Editing a minibinder against the ferredoxin-type domain of carnitine monooxygenase reductase

The starting design is an 83-residue minibinder that rests its second and third helices against a surface made mostly of loops. Its target is the 2Fe-2S ferredoxin-type domain of the carnitine monooxygenase reductase subunit from Escherichia coli. None of these binders has been made or tested; all structures and binding effects are predictions.

Target sequence: DAFTLVLARSGKEFVVPEEMTILQVIENNKAAKVECLCREGVCGTCETAILEGEADHRDQYFSDEERASQQSMLICCSRAKGKRLVLDL

Starting design: GKREVKEIRKITEFLRKKVEKKPGNKIAQKVLMWIEEILEKLEEVVDYVEEVGEESEEDRRRIEKYKRLIYRLFDLLIKLLNQ

The two are predicted to dock like this:
Amino acid sequence: DAFTLVLARSGKEFVVPEEMTILQVIENNKAAKVECLCREGVCGTCETAILEGEADHRDQYFSDEERASQQSMLICCSRAKGKRLVLDL
Amino acid sequence: GKREVKEIRKITEFLRKKVEKKPGNKIAQKVLMWIEEILEKLEEVVDYVEEVGEESEEDRRRIEKYKRLIYRLFDLLIKLLNQ
């Protein structure tokens, strides 16, 4: 599902459509500086803190406990559970 | 600090030799490549901090992030090599 992404440090907002990842939206709009390597949810370099909302985690990086904590997510693969997600970018 | 980064480099070189002995394990090769790239970034930040003699909060967070990522990838690589 599509959702609204808010980048807290810049105040920028985007719609992340079903066919695009958060990372793609950020890169296409040059909206923030984000490191990434694998783009497959394995290496962890794209880890980003969640300030509001919850992630629908699709990574192969976090433990179950870490996913449940909802403190951060891998933006190369994971999405929002709800309609809105605020990231520390 | 710099001492820990040198130890991480030594472990990485040890694992590189193990990966080279298993050329058919393409996933292990990719994981090693990611370790090496992150390690280069870690070395750059640590070298910069040492040169200027001051560590910002952002530098500290980057160093801790890179170390955490490398150790997790070491664990993954070791599992891949023991398959």

On binder helix 2, Lys30 forms a salt bridge with target Glu40, Trp34 lies against target Cys38, Val42 and Cys43, and Glu37 and Ile38 touch target Leu37. On helix 3, Lys65, Arg68 and Arg72 pair with target Glu35, Glu47 and Glu66 respectively, and Tyr66 hydrogen-bonds to target Glu35. Binder Leu69 and Leu73 cover the target loop from Cys43 to Thr45, while binder Arg61 sits near a like charge, target Arg9. Each mutant is built from and compared with the best design so far, called the reference.

The first mutant changes arginine 62 to glutamate, tyrosine 66 to lysine, arginine 72 to lysine and aspartate 75 to asparagine. It scores below the reference. Its pose is too uncertain to read contacts from. The edits replace the tyrosine that holds target Glu35 and put a negative charge near that glutamate, either of which could hurt.

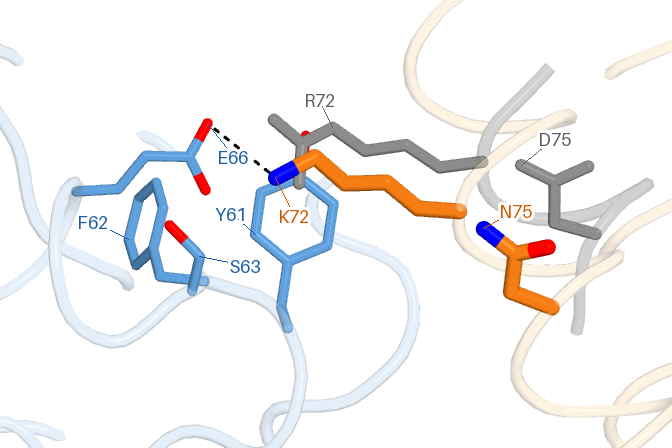
Arginine 72 to lysine and aspartate 75 to asparagine, with old side chains gray, new ones orange, and target Tyr61, Phe62, Ser63 and Glu66 blue. The close-ups each come from a single predicted structure, whose polar contacts are dashed; only those that persist from model to model count as bonds in the text.

Changing isoleucine 27 to arginine and glutamate 37 to glutamine gives a mutant predicted to bind better, which becomes the reference. Binder Ile27 has no stable partner, whereas the longer, polar arginine hydrogen-bonds to target Gln60. Binder Gln37 stays against target Leu37 while shedding a negative charge near an acidic surface. Either edit may be responsible.

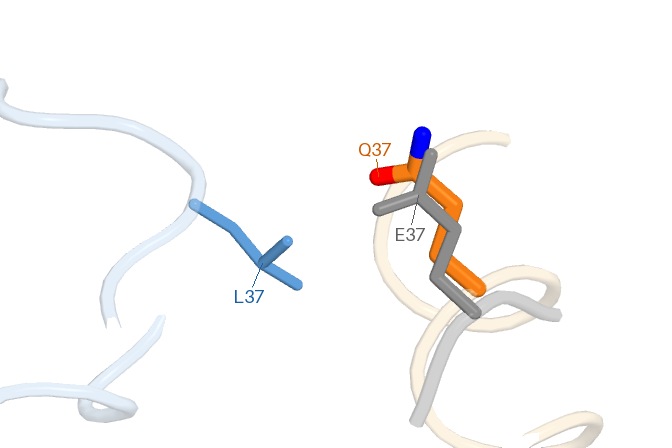
Glutamate 37 to glutamine, beside target Leu37.

With tyrosine 66 to asparagine and leucine 73 to tyrosine, the design comes out far behind in the prediction and has no reliable placement. Asparagine may be too short to keep the hydrogen bond to target Glu35, and a tyrosine ring may crowd the spot where leucine meets target Cys43.

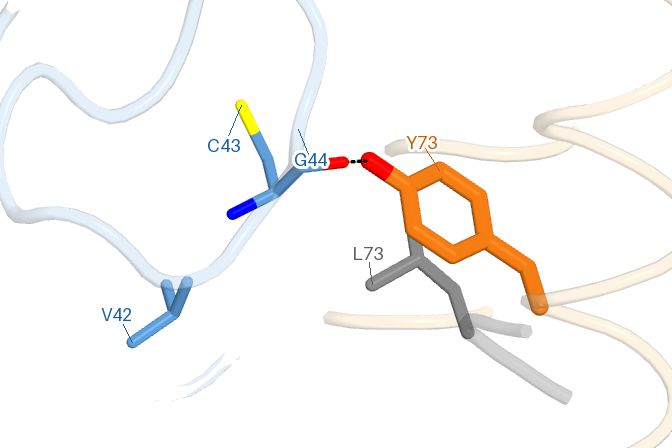
Leucine 73 to tyrosine, with target Val42, Cys43 and Gly44.

The next mutant, lysine 65 to arginine with arginine 72 to lysine, is predicted to bind worse. In the reference, Lys65 engages target Glu35 and the Thr45 backbone, while Arg72 engages target Tyr61 and Glu66. Both edits preserve charge, so reach and hydrogen-bond geometry probably matter, though the new pose is too doubtful to show how.

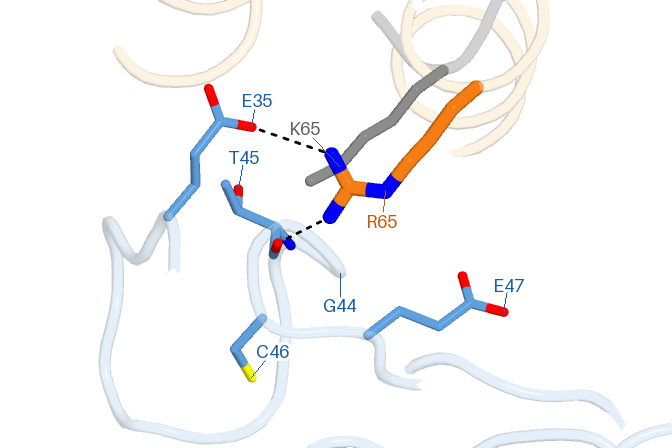
Lysine 65 to arginine, with target Glu35, Thr45 and Glu47.

Editing tryptophan 34 to valine and leucine 69 to isoleucine yields a design that scores far below the reference, without a dependable pose. Valine is unlikely to cover target Cys38, Glu40, Val42 and Cys43 as the broad indole ring does. Isoleucine branches closer to the backbone than leucine and may also fit less well against target Gly44, Thr45 and Tyr61.

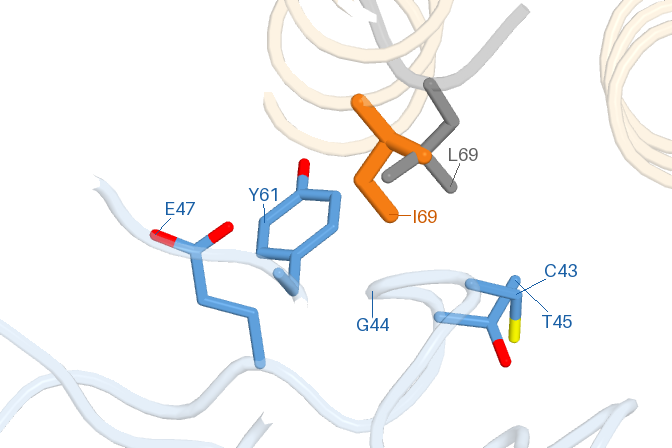
Leucine 69 to isoleucine, with target Gly44, Thr45 and Tyr61.

A mutant combining tyrosine 66 to asparagine with arginine 72 to tryptophan is predicted to bind much worse. Its placement is uncertain, but neutral tryptophan cannot replace arginine's salt bridge to target Glu66, and the shorter asparagine may lose hold of target Glu35.

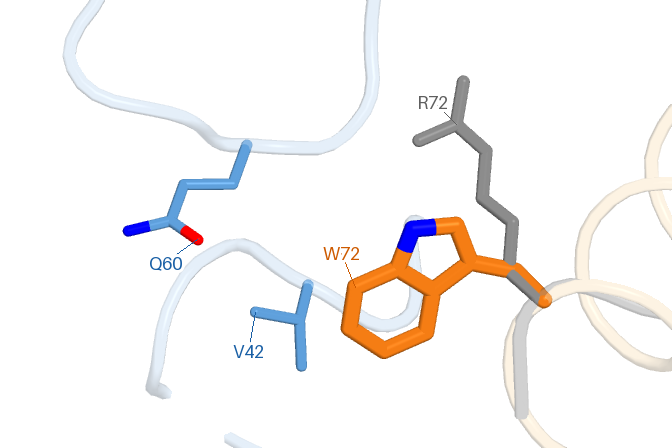
Arginine 72 to tryptophan near target Val42 and Gln60, with the old binder overlaid on the new pose.

At the same positions, tyrosine 66 to lysine and arginine 72 to methionine come out far behind in the prediction. Lysine could in principle pair with target Glu35, but it lacks the ring that lies against that residue, and methionine offers target Glu66 no charge. No trustworthy pose is available to check either idea.

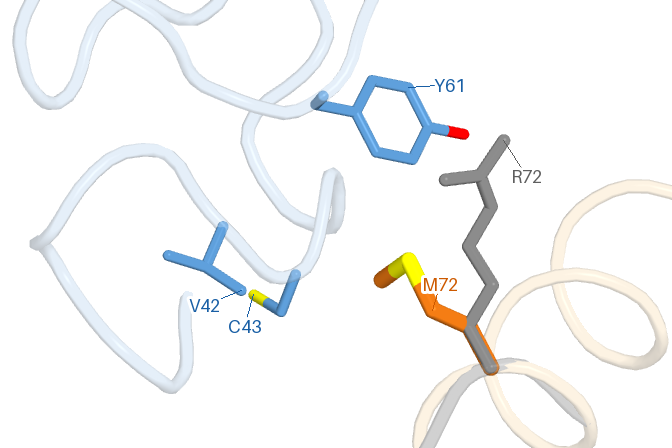
Arginine 72 to methionine near target Val42, Cys43 and Tyr61, with the old binder overlaid on the new pose.

Another mutant takes lysine 65 to arginine, tyrosine 66 to lysine, leucine 69 to isoleucine and arginine 72 to methionine. It scores far below the reference and cannot be placed with confidence. The edits alter much of the helix face that meets target Glu35, Thr45, Tyr61 and Glu66, so none can be singled out.

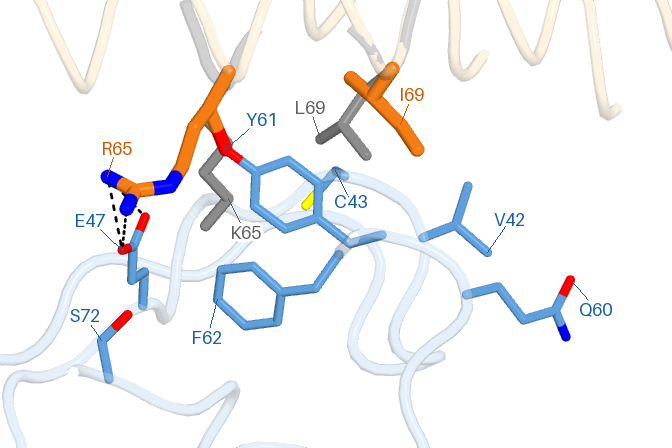
Lysine 65 to arginine and leucine 69 to isoleucine near target Val42, Cys43, Glu47 and Tyr61, with the old binder overlaid on the new pose.

With glycine 24 to aspartate, arginine 27 to glutamate, isoleucine 38 to leucine and lysine 65 to arginine, the design scores about level with the reference, which stays. Binder position 27 loses its bond to target Gln60, Asp24 has no steady partner, and Leu38 still touches target Leu37. Arg65 keeps lysine's polar contacts but not its packing against target Thr45. A new hydrogen bond from binder Arg68 to target Tyr61 may offset the losses.

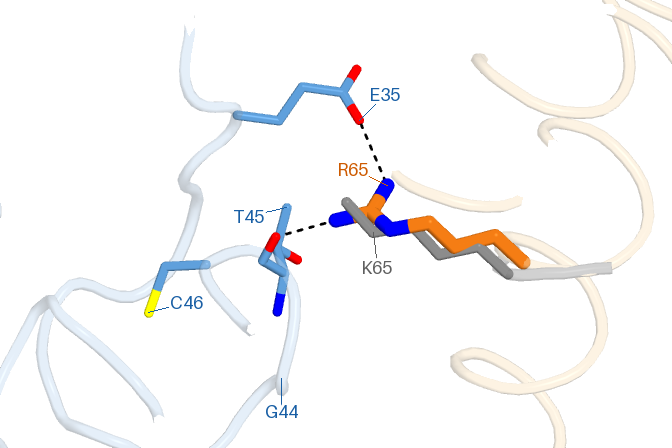
Lysine 65 to arginine, with target Glu35, Gly44, Thr45 and Cys46.

Lysine 30 to arginine and leucine 69 to glutamine together come out ahead in the prediction, and both are carried forward. Binder Arg30 keeps the salt bridge to target Glu40. Gln69 still lies against target Gly44 and Tyr61 and adds hydrogen bonds to Thr45 and the Cys43 backbone, suggesting that an amide suits this loop's polar groups. Elsewhere, binder Arg27 switches from target Gln60 to Glu40, Arg68 bonds to target Tyr61 and Leu76 meets target Val42, while Lys65 loses its salt bridge and its packing.

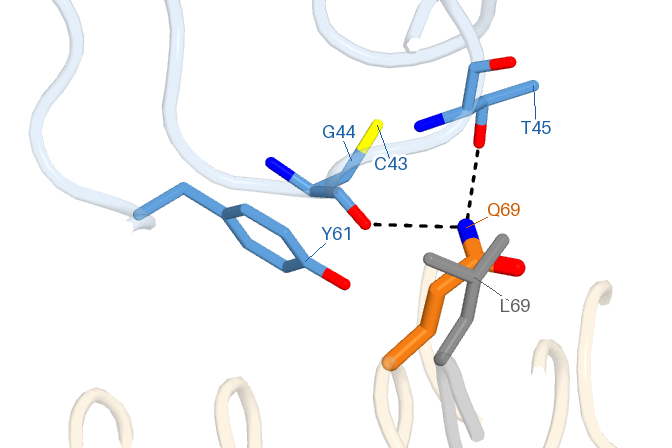
Leucine 69 to glutamine, with target Cys43, Gly44, Thr45 and Tyr61.

The next edits are glycine 1 to proline, valine 52 to threonine, glutamine 69 to asparagine and arginine 72 to lysine. This mutant is predicted to bind worse. Binder Asn69 now hydrogen-bonds to target Tyr61 and the Gly44 backbone, and Lys72 keeps target Glu66 but loses the bond to the Tyr61 backbone. Binder Arg68 also gives up its bond to target Tyr61. These losses may contribute; binder positions 1 and 52 make no lasting contact.

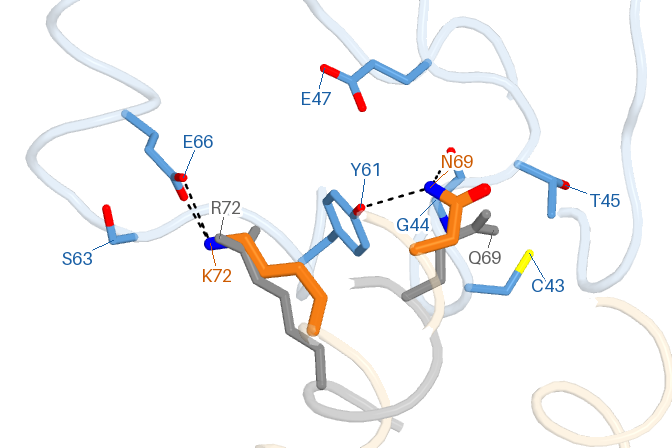
Glutamine 69 to asparagine and arginine 72 to lysine, with target Gly44, Thr45, Tyr61 and Glu66.

Changing isoleucine 38 to glycine and arginine 72 to isoleucine leaves the design far behind in the prediction, with its pose unresolved. Glycine removes the side chain touching target Leu37 and tends to destabilize helices, while isoleucine cannot form a salt bridge with target Glu66. Both are plausible costs.

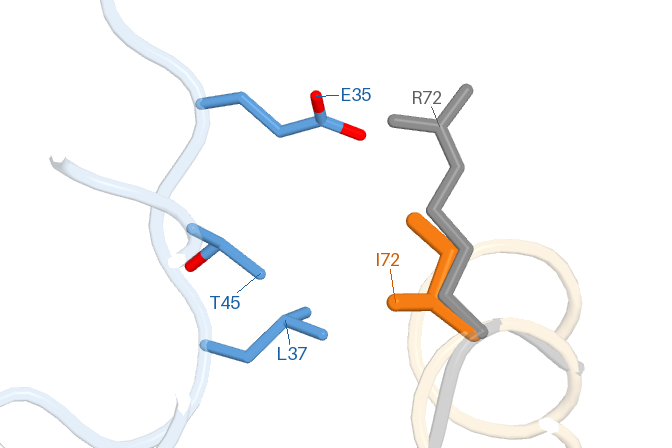
Arginine 72 to isoleucine near target Glu35, Leu37 and Thr45, with the old binder overlaid on the new pose.

A mutant with isoleucine 35 to threonine, aspartate 59 to alanine, glutamine 69 to asparagine and arginine 72 to lysine scores above the reference and replaces it. Binder Asn69 and Lys72 make the same polar contacts as in their earlier pairing. This time binder Lys65 regains target Glu35 and Arg68 keeps target Tyr61, while Arg27 returns to target Gln60. Binder Thr35 and Ala59 have no steady target contacts, so any help from them is presumably indirect.

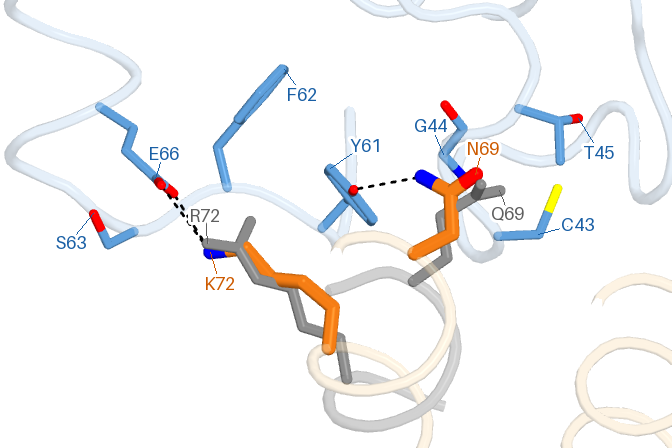
Glutamine 69 to asparagine and arginine 72 to lysine, with target Gly44, Tyr61, Phe62 and Glu66.

On this background, glycine 1 to proline and valine 52 to threonine leave predicted binding essentially unchanged and are not kept. Neither residue engages the target, although binder Arg30 loses its salt bridge and Arg62 gains one with target Glu35. If this pair is also neutral in its earlier setting, the preceding gain probably depends on the edits at binder positions 35 or 59.

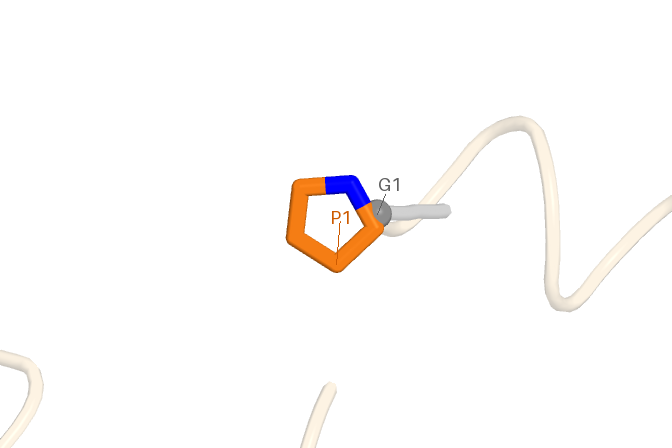
Glycine 1 to proline, with no target residue near enough to draw.

Lysine 2 to arginine, arginine 3 to histidine, methionine 33 to serine and lysine 41 to methionine give a mutant predicted to bind better, and it becomes the reference. Of the old residues, only Lys41 rests on the target, at Leu37, and its replacement merely grazes target Glu35 and Leu37. The contacts do not explain this gain.

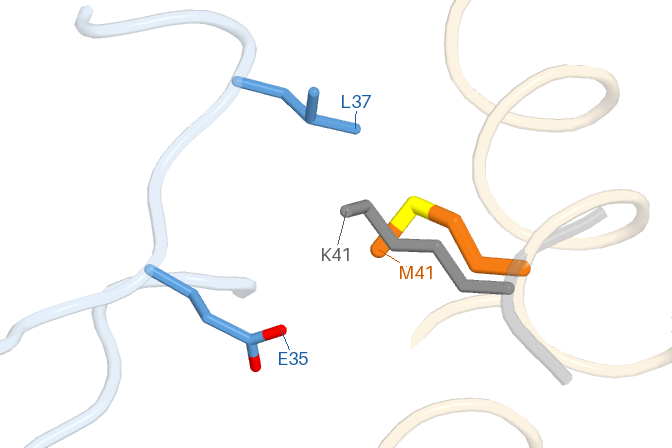
Lysine 41 to methionine, with target Glu35 and Leu37.

With arginine 27 to glutamate, arginine 30 to lysine, methionine 41 to glutamine and lysine 65 to arginine, the design scores far below the reference. Binder Lys30 still pairs with target Glu40, but Glu27 and Gln41 have no stable partners. Arg65 hydrogen-bonds to the target backbone at Thr45 and Glu47 without lysine's salt bridge to Glu35. Losing that bridge along with the bond to target Gln60 may explain the drop.

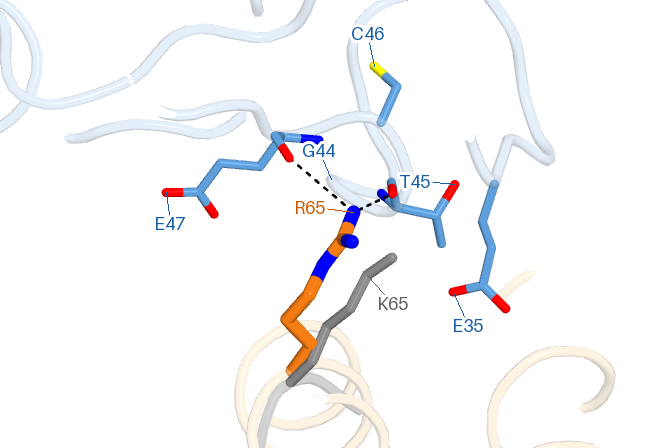
Lysine 65 to arginine, with target Glu35, Thr45, Cys46 and Glu47.

Editing tryptophan 34 to tyrosine, asparagine 69 to arginine, lysine 72 to threonine and leucine 76 to isoleucine puts the design far behind in the prediction. With no reliable pose, the causes are conjecture: a smaller ring over target Cys38 and Val42, a bulky arginine against target Gly44, or no positive charge at binder position 72 for target Glu66.

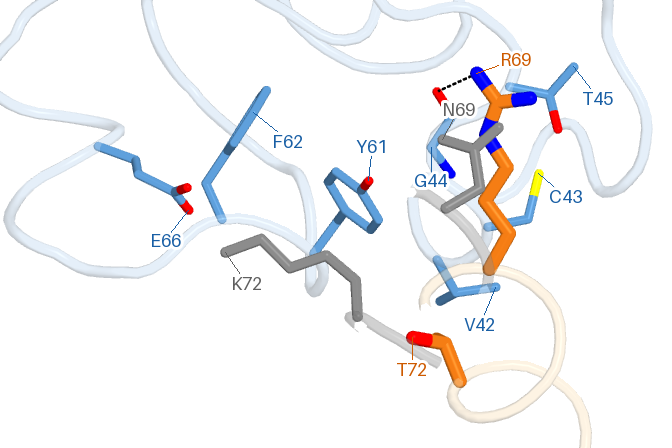
Asparagine 69 to arginine and lysine 72 to threonine, with target Gly44, Thr45, Tyr61 and Glu66.

A mutant carrying arginine 27 to tyrosine, arginine 30 to lysine, tryptophan 34 to methionine and lysine 65 to tyrosine is predicted to bind much worse. Where it sits is unclear. It gives up the indole ring, the charge that pairs with target Glu35 and the arginine that reaches target Gln60, any of which could matter.

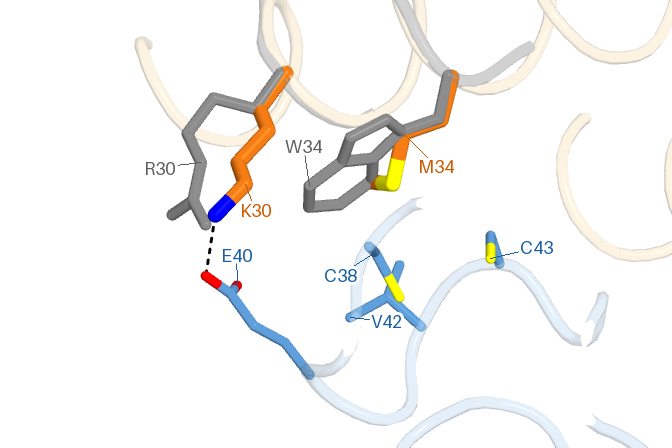
Tryptophan 34 to methionine and arginine 30 to lysine, with target Cys38, Glu40, Val42 and Cys43.

The best design overall is the standing reference, which has a confidently modelled interface and is predicted to bind far better than the start. Its new residues are Arg2, His3, Arg27, Arg30, Ser33, Thr35, Gln37, Met41, Ala59, Asn69 and Lys72.

Final design: GRHEVKEIRKITEFLRKKVEKKPGNKRAQRVLSWTEQILEMLEEVVDYVEEVGEESEEARRRIEKYKRNIYKLFDLLIKLLNQ

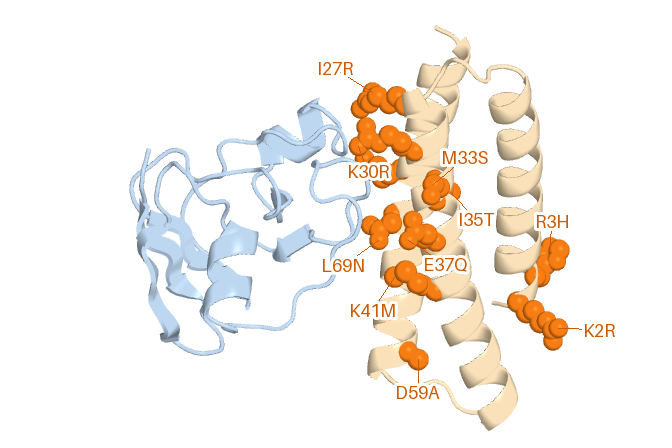
The final complex, with the target pale blue, the binder pale orange and side chains that differ from the start as orange spheres.

The predictions favor a binder that covers the target's cysteine-bearing loop and meets the surrounding glutamates with positive charge. On helix 2, that means tryptophan at 34 over target Cys38 and Val42, an aliphatic side chain at 38 against target Leu37, and a basic residue at 30 for target Glu40. Arginine at 27 and glutamine at 37 are favored as a pair.

On helix 3, they favor lysine at 65 and tyrosine at 66 for target Glu35, arginine at 68 and lysine or arginine at 72 for target Glu47 and Glu66, and leucine at 73 against target Val42 and Cys43. Position 69 suits glutamine or asparagine, whose amides can hydrogen-bond to the target backbone.

The changes to avoid are replacing binder Trp34 or Tyr66 and removing the positive charge at 72, since every mutant that does so scores lower. Arginine at 65 never appears in an improved design. Because the edits always come in groups, these preferences describe combinations more securely than single residues.